Researcher: The target is a CopY family transcriptional regulator from Actinomycetota: MGWMEAERRGRGDLKQQVLTLLLASDVPMTPAEVRDAIDADLAYTTVMTVLNRLSGQGLVARRRSGRAYAYTAVVDRAEVTARQMQRLLATGEDRVAVLRQFLGVLSDDDERALIELIGRIDEDDTR

The starting antibody Fv, numbered sequentially along each chain, is: VH: EVQLVQSGAEVKKPGSSVKVSCKASGYTFTDYEMHWVRQAPGQGLEWIGEINTEYDMTNYNQKFKDRATLTVDKSTSTAYMELSSLRSEDTAVYYCARPGDYDDDSDAFLIWGQGTLVTVSS VL: DIQMTQSPSSVSASVGDRVTITCKASQGIYNYLAWYQQKPGKSPKLLIYAANKLASGVPSRFSDSGSGTDFTLTISSLQPEDFATYFCQQEFLLPFTFGGGTKVEIK

Backbone model:
């Protein structure tokens, strides 16, 4: 029980750490460079697995650097957060109820911003 | 000479599976990913997925994720693509392809297998 | 997924003509674009990679211009062996995607 939970937590944390690192980087990074920047004791293949999954999800681009790939993030932090929010919403059974509850927890500033953003979307759609 | 030689044409019934082989020669098999691409008759090209031949890591086009399985056998330098739950729409020529050895920035497919026609009909 | 829109779908031209084929990506792909030539019954053959680099052995009459979203393959003086279908491919993000193809017919 505990060892399975610890493994799941480490893997989830690592994916976010790798993505955050790549978002902050000005240059593409190889798996070895990512490993060394996060925790040099990580197995190379563990970092490669995370980078492979991020690539398959379209969250990082890769470019050939010799016989290895170097990786760059192709999304910003707001887009990463929005994708996580959408994934949570998509797994729910009653999306409208979830959205209603979400509106109820917004700050006044965030509610105002959301109303303004929705207004812009409606203007684009009335064409 | 670098070559990718694929298995022969197959005729399959709907609901069955097909496994296409791609034997590599003339280079170190584990130095390059293997990609799979298909082409329906008279149609364009569609990427199925890739496999890292050294570490067996795969990526699939989401369209095929639940039906396609890519594997390799390093001892015979052979890549395999299996497609299950076949439908008539899966009738296509299936290619294996490998990137070139570029100085920089490209995964473009330089080396292609000859193609394997898979026909799915009732 | 990045959509690749290729035009025209076909063109008829004479030997010696200049032929242009366009390819448009649904989002920026920088210079991560390849062009392939495919003759009937044959596998695709790489012509151009990284938007502007000729593959080994490809004649210099083939060239590409563009970056970002809009790319053009040019055949400066069409030869009889250039009868084929041409495909663009983005190599920026997985899944890799291809244009619908352009069939070049020689009169």

Modeller: All structures and binding outcomes here are computed predictions, not measurements.

Researcher: Does heavy Y55V damage the interface?

Modeller: Yes, predicted binding suffers greatly. Heavy Tyr55 rests against Thr45 and Met48 on a target helix, whereas valine leaves no reliable pose. Its short, branched side chain probably cannot reach that surface. The starting design remains the parent.

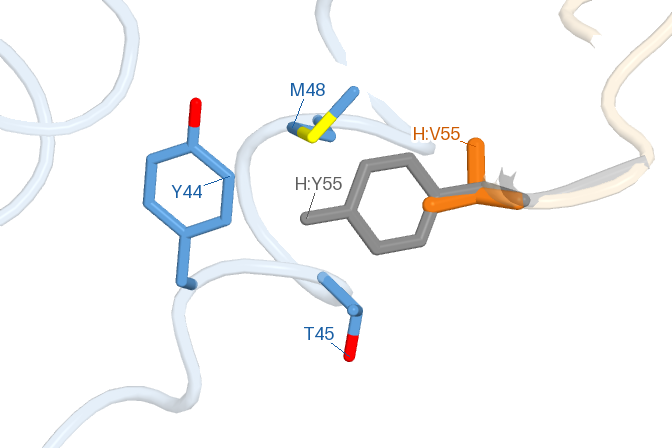
Heavy Y55V overlaid on the parent's pose near target Tyr44, Thr45 and Met48, with the old side chain gray, the new orange and target residues blue. These views use one predicted model apiece and draw its polar contacts as dashes; the discussion ignores those that don't recur across predictions.

Researcher: Evaluate the effect of heavy Y102L on affinity.

Modeller: Predicted affinity increases, and this variant becomes the parent. Heavy Tyr102 has no consistent target contact, but leucine lies against target Arg67, while heavy Asp31 stops packing there. The smaller side chain may fit better along the arginine's hydrocarbon stem.

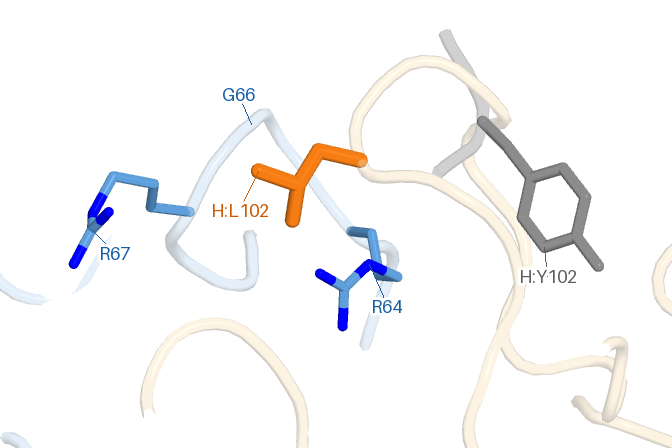
Heavy Y102L near target Arg64, Gly66 and Arg67, in the variant's pose.

Researcher: How does binding shift, if at all, with heavy N59L?

Modeller: It shows no clear predicted shift, so the parent stays. A hydrogen bond to target Asn52 gives way to packing. Heavy Met57 trades target Asn52 for Thr45, and heavy Pro99 meets target Arg64. These changes may offset one another.

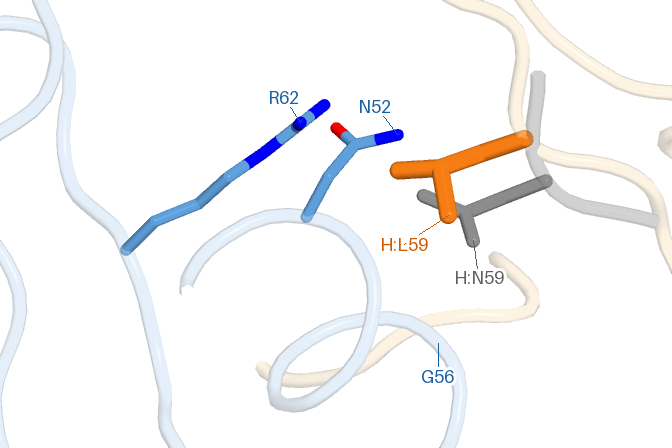
Heavy N59L with target Asn52, Gly56 and Arg62.

Researcher: Imagine the parent with only heavy E33R. How does its affinity compare?

Modeller: It is predicted to be lower, and the replacement is dropped. Heavy Glu33 forms a salt bridge with target Arg64, and both packs against and hydrogen-bonds to target Tyr69. With arginine the pose moves, placing it beside the like-charged target Lys15. A positive charge probably suits the original arginine-rich site poorly.

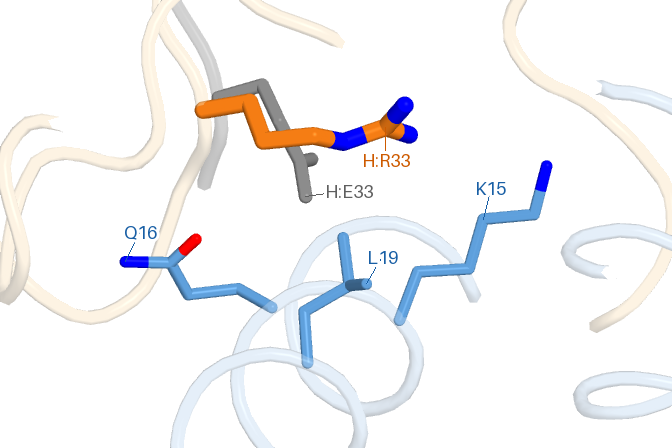
Heavy E33R near target Lys15, Gln16 and Leu19, in the variant's pose.

Researcher: Does heavy E50F harm binding?

Modeller: Yes, it likely suffers severely, so heavy Glu50 stays. Its salt bridge with target Arg62 disappears, and the antibody sits differently, with phenylalanine against target Leu19 and Leu59. The charge pair may help set the antibody's orientation.

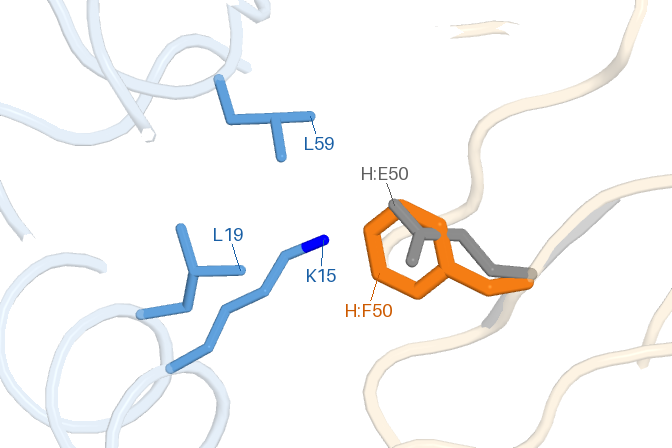
Heavy E50F near target Lys15, Leu19 and Leu59, in the variant's pose.

Researcher: What does heavy D105A do to affinity?

Modeller: Computed affinity falls sharply, and the parent is kept. Heavy Asp105 lies against target Arg63, while alanine yields no dependable pose. An acid beside that arginine is plausibly favorable, though this contact alone hardly explains so large a loss.

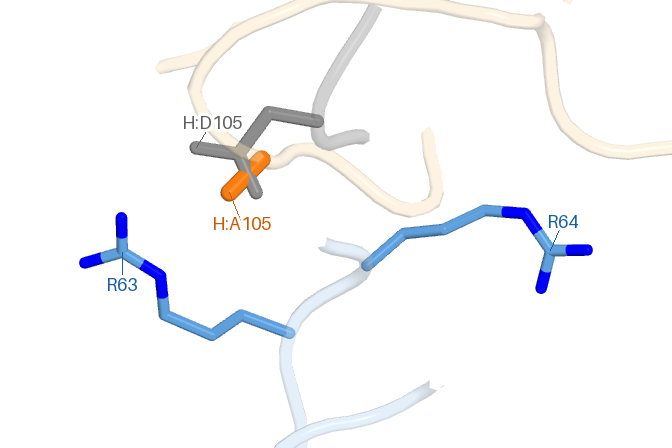
Heavy D105A with target Arg63 and Arg64.

Researcher: Does binding move either way with light L93I?

Modeller: Not appreciably in the predictions, so light Leu93 remains. Both isomers touch target Gly58, Ala61 and Val74, suggesting that this patch accepts either hydrophobic shape.

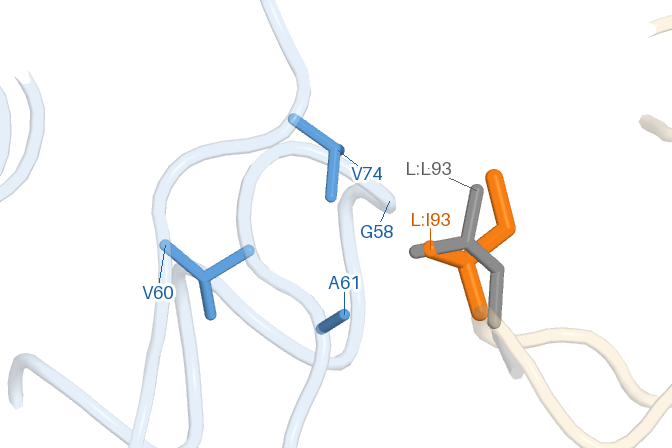
Light L93I with target Gly58, Val60, Ala61 and Val74.

Researcher: Suppose a variant carries heavy E33Y+Y55M+M57L. How does it compare?

Modeller: Its predicted affinity is higher, making it the parent. Heavy Tyr33 gives up glutamate's salt bridge and hydrogen bond, and packs against target Arg62 and Tyr69. Heavy Met55 keeps target Thr45 and Met48 but loses Tyr44, which tyrosine reaches in the outgoing parent. Heavy Leu57 keeps target Met48 and Asn52 without Thr49, and heavy Tyr32 now meets target Arg64.

An aromatic ring can lie favorably against arginine, and the two aliphatic side chains may fit the helix better. Because the replacements arrive together, none can be credited alone.

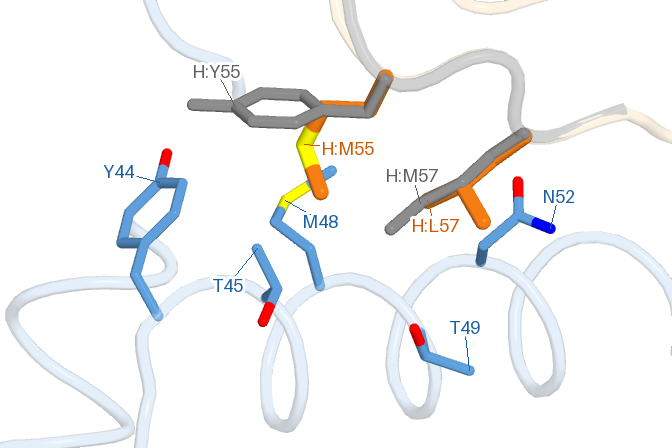
Heavy Y55M+M57L with target Tyr44, Thr45, Met48, Thr49 and Asn52.

Researcher: Is heavy M55T damaging to the interface?

Modeller: Yes, binding likely suffers, so methionine stays. Threonine loses steady contact with target Thr45 and Met48. Like valine, it is short and branches near the backbone, which suggests that this position needs reach.

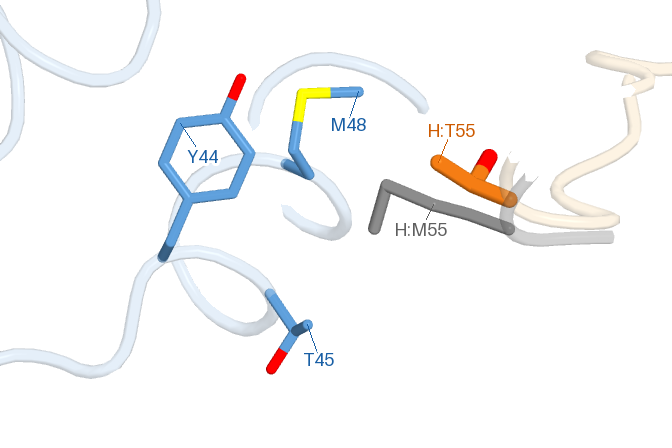
Heavy M55T with target Tyr44, Thr45 and Met48.

Researcher: Assess the effect of heavy G100T on affinity.

Modeller: Modelled affinity increases, and this becomes the parent. Glycine only grazes target Arg64, whereas threonine hydrogen-bonds to it through both backbone and side chain. Heavy Ser106 also gains a backbone hydrogen bond to that arginine, while heavy Tyr32 loses its contact. The added polar bonds probably outweigh the lost packing.

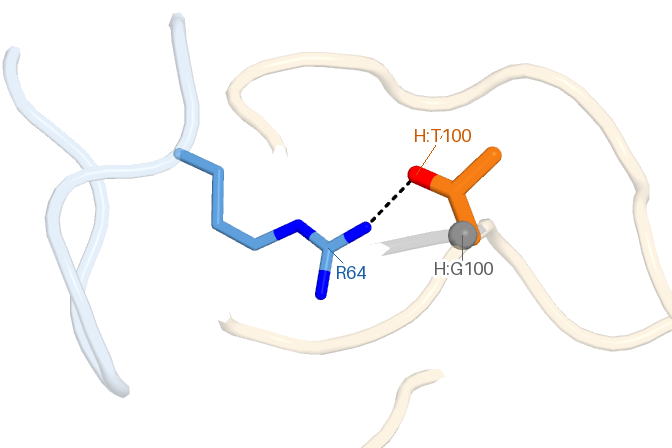
Heavy G100T with target Arg64.

Researcher: Which way, if any, does binding shift with heavy L57Q?

Modeller: It is predicted to shift downward, so leucine is retained. In this parent, heavy Leu57 covers target Met48, Thr49 and Asn52. Glutamine hydrogen-bonds to Thr49 and touches Asn52 but leaves Met48. Heavy Glu54 gains a salt bridge with target Arg67, and heavy Asn59 loses target Gly56. The new polar contacts apparently cannot make up for hydrophobic packing.

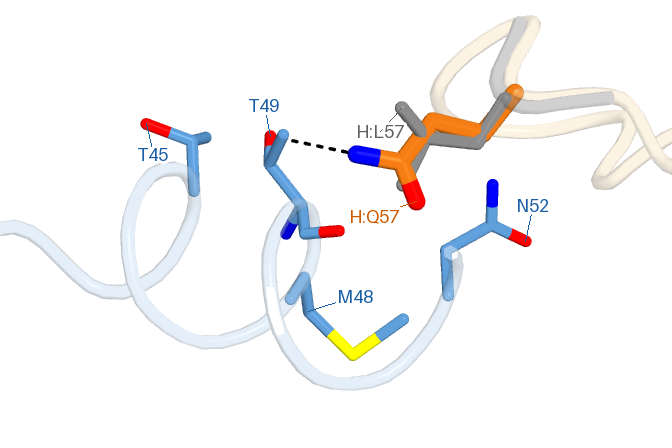
Heavy L57Q with target Thr45, Met48, Thr49 and Asn52.

Researcher: Picture a variant differing only by light Y32D. Where does its affinity stand?

Modeller: Expected affinity is comparable, and the parent stays. Light Tyr32 packs against and hydrogen-bonds to target Arg63. Aspartate makes no lasting contact, and heavy Asp105 loses its salt bridge to that arginine. The contacts do not explain why this costs so little.

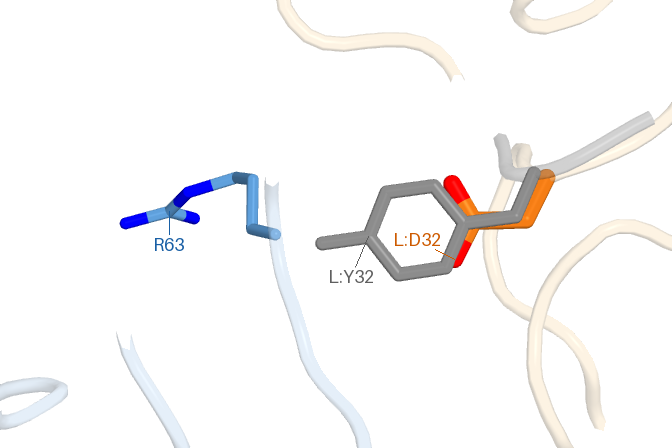
Light Y32D with target Arg63.

Researcher: Does heavy D104N weaken the interface?

Modeller: No, binding likely holds, though the replacement is not carried forward. Aspartate only brushes target Arg64, while asparagine makes a backbone hydrogen bond to it. That gain may balance the loss of a nearby negative charge.

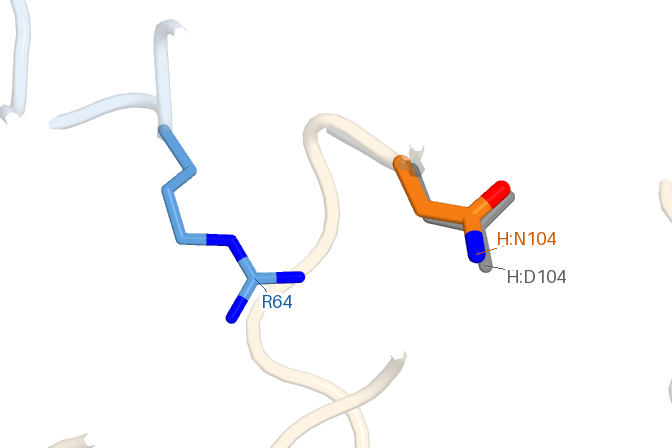
Heavy D104N with target Arg64.

Researcher: How does heavy D107M affect affinity?

Modeller: Predicted affinity drops steeply, so aspartate stays. Heavy Asp107 forms a salt bridge with target Arg62, and hydrogen-bonds to and packs against target Tyr69. With methionine, no trustworthy pose emerges, probably because it cannot replace the carboxylate's polar interactions.

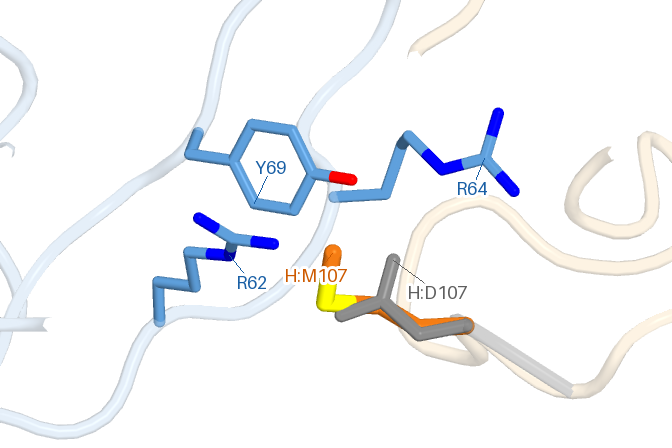
Heavy D107M overlaid on the parent's pose near target Arg62, Arg64 and Tyr69.

Researcher: Is there any shift in binding with heavy T58I?

Modeller: Essentially none is predicted, and the parent is unchanged. Both residues hydrogen-bond to target Asn52 through the backbone, which may explain the tolerance. Heavy Ser106 loses its backbone bond to target Arg64 without evident cost.

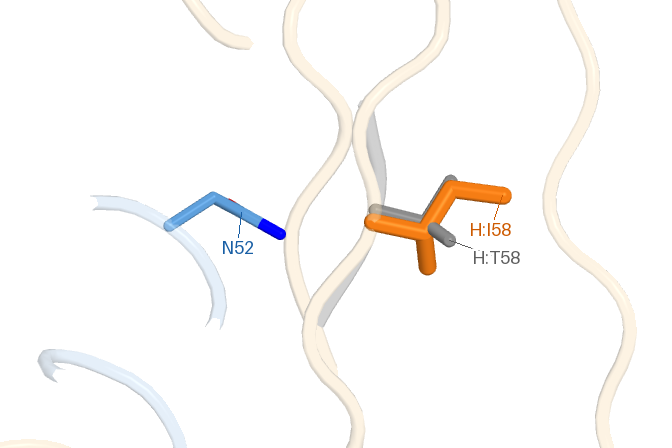
Heavy T58I with target Asn52.

Researcher: Imagine heavy Y33P+M55Y+D105E. How does its affinity compare with the parent's?

Modeller: Computed affinity is roughly unchanged, so the parent stays. Heavy Pro33 loses target Arg62 and scarcely reaches Tyr69, while heavy Tyr55 adds target Tyr44 to the helix contacts. Heavy Glu105 still lies against target Arg63, but without aspartate's salt bridge or backbone hydrogen bond.

Elsewhere, heavy Glu54 forms a salt bridge with target Arg67, heavy Pro99 and Asp107 meet target Arg64, and heavy Asn59 leaves target Gly56. Gains may cancel losses, so no single replacement can be called neutral.

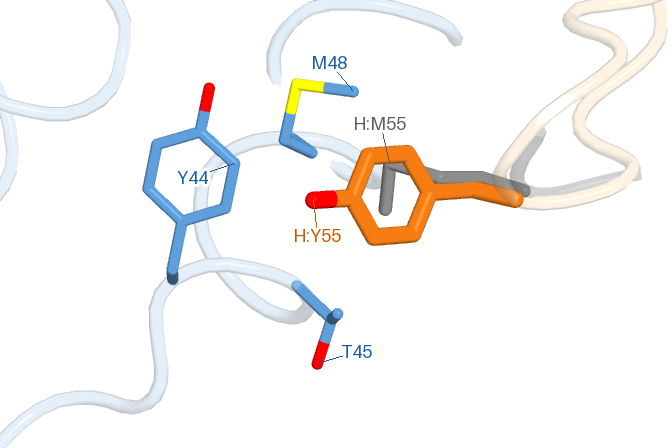
Heavy M55Y with target Tyr44, Thr45 and Met48.

Researcher: Does light F92D damage the interface?

Modeller: Yes, predicted binding suffers badly, and phenylalanine is kept. Light Phe92 rests on target Ala61, whereas aspartate finds no stable partner and the pose moves. Heavy Asn59 loses target Gly56 and its bond to the backbone of target Asn52, and heavy Asp105 loses its salt bridge with target Arg63. A small charged group probably suits this nonpolar spot poorly.

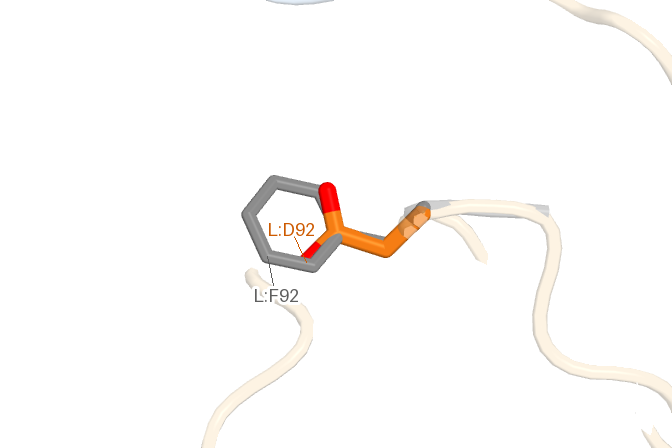
Light F92D, with the parent overlaid on the variant's pose.

Researcher: Which design is best overall?

Modeller: The one carrying heavy E33Y+Y55M+M57L+G100T+Y102L, predicted to bind far better than the start: VH: EVQLVQSGAEVKKPGSSVKVSCKASGYTFTDYYMHWVRQAPGQGLEWIGEINTEMDLTNYNQKFKDRATLTVDKSTSTAYMELSSLRSEDTAVYYCARPTDLDDDSDAFLIWGQGTLVTVSS VL: DIQMTQSPSSVSASVGDRVTITCKASQGIYNYLAWYQQKPGKSPKLLIYAANKLASGVPSRFSDSGSGTDFTLTISSLQPEDFATYFCQQEFLLPFTFGGGTKVEIK

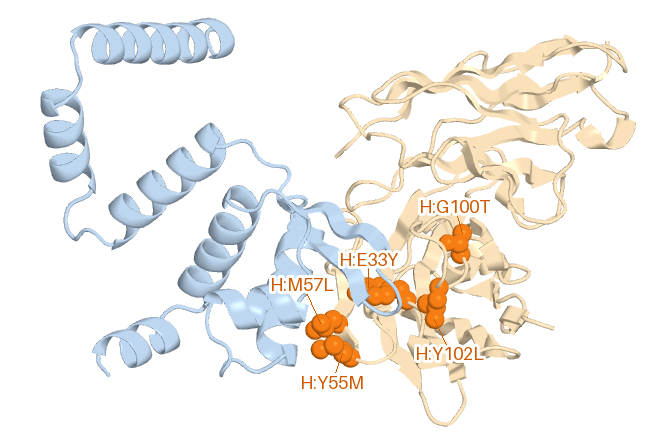
The whole final complex, with the target pale blue, the antibody pale orange and side chains differing from the start as orange spheres.

Researcher: What does this target want from a binder?

Modeller: The predictions favor acids and hydrogen-bonding groups along its arginine-rich strand: heavy Glu50 and Asp107 at target Arg62, heavy Asp105 at target Arg63, and heavy Thr100 at target Arg64. Beside target Arg67, they prefer leucine to tyrosine at heavy 102. Heavy Tyr33 fits against target Arg62 and Tyr69, though its support comes only from combined replacements.

On the helix around target Met48, they favor a long or aromatic side chain at heavy 55 and a hydrophobic one at heavy 57. Light Phe92 and an aliphatic residue at light 93 suit the patch around target Ala61.

They disfavor short, branched residues at heavy 55, glutamine at heavy 57, arginine at heavy 33, aspartate at light 92, and nonpolar replacements for the acids at heavy 50, 105 and 107.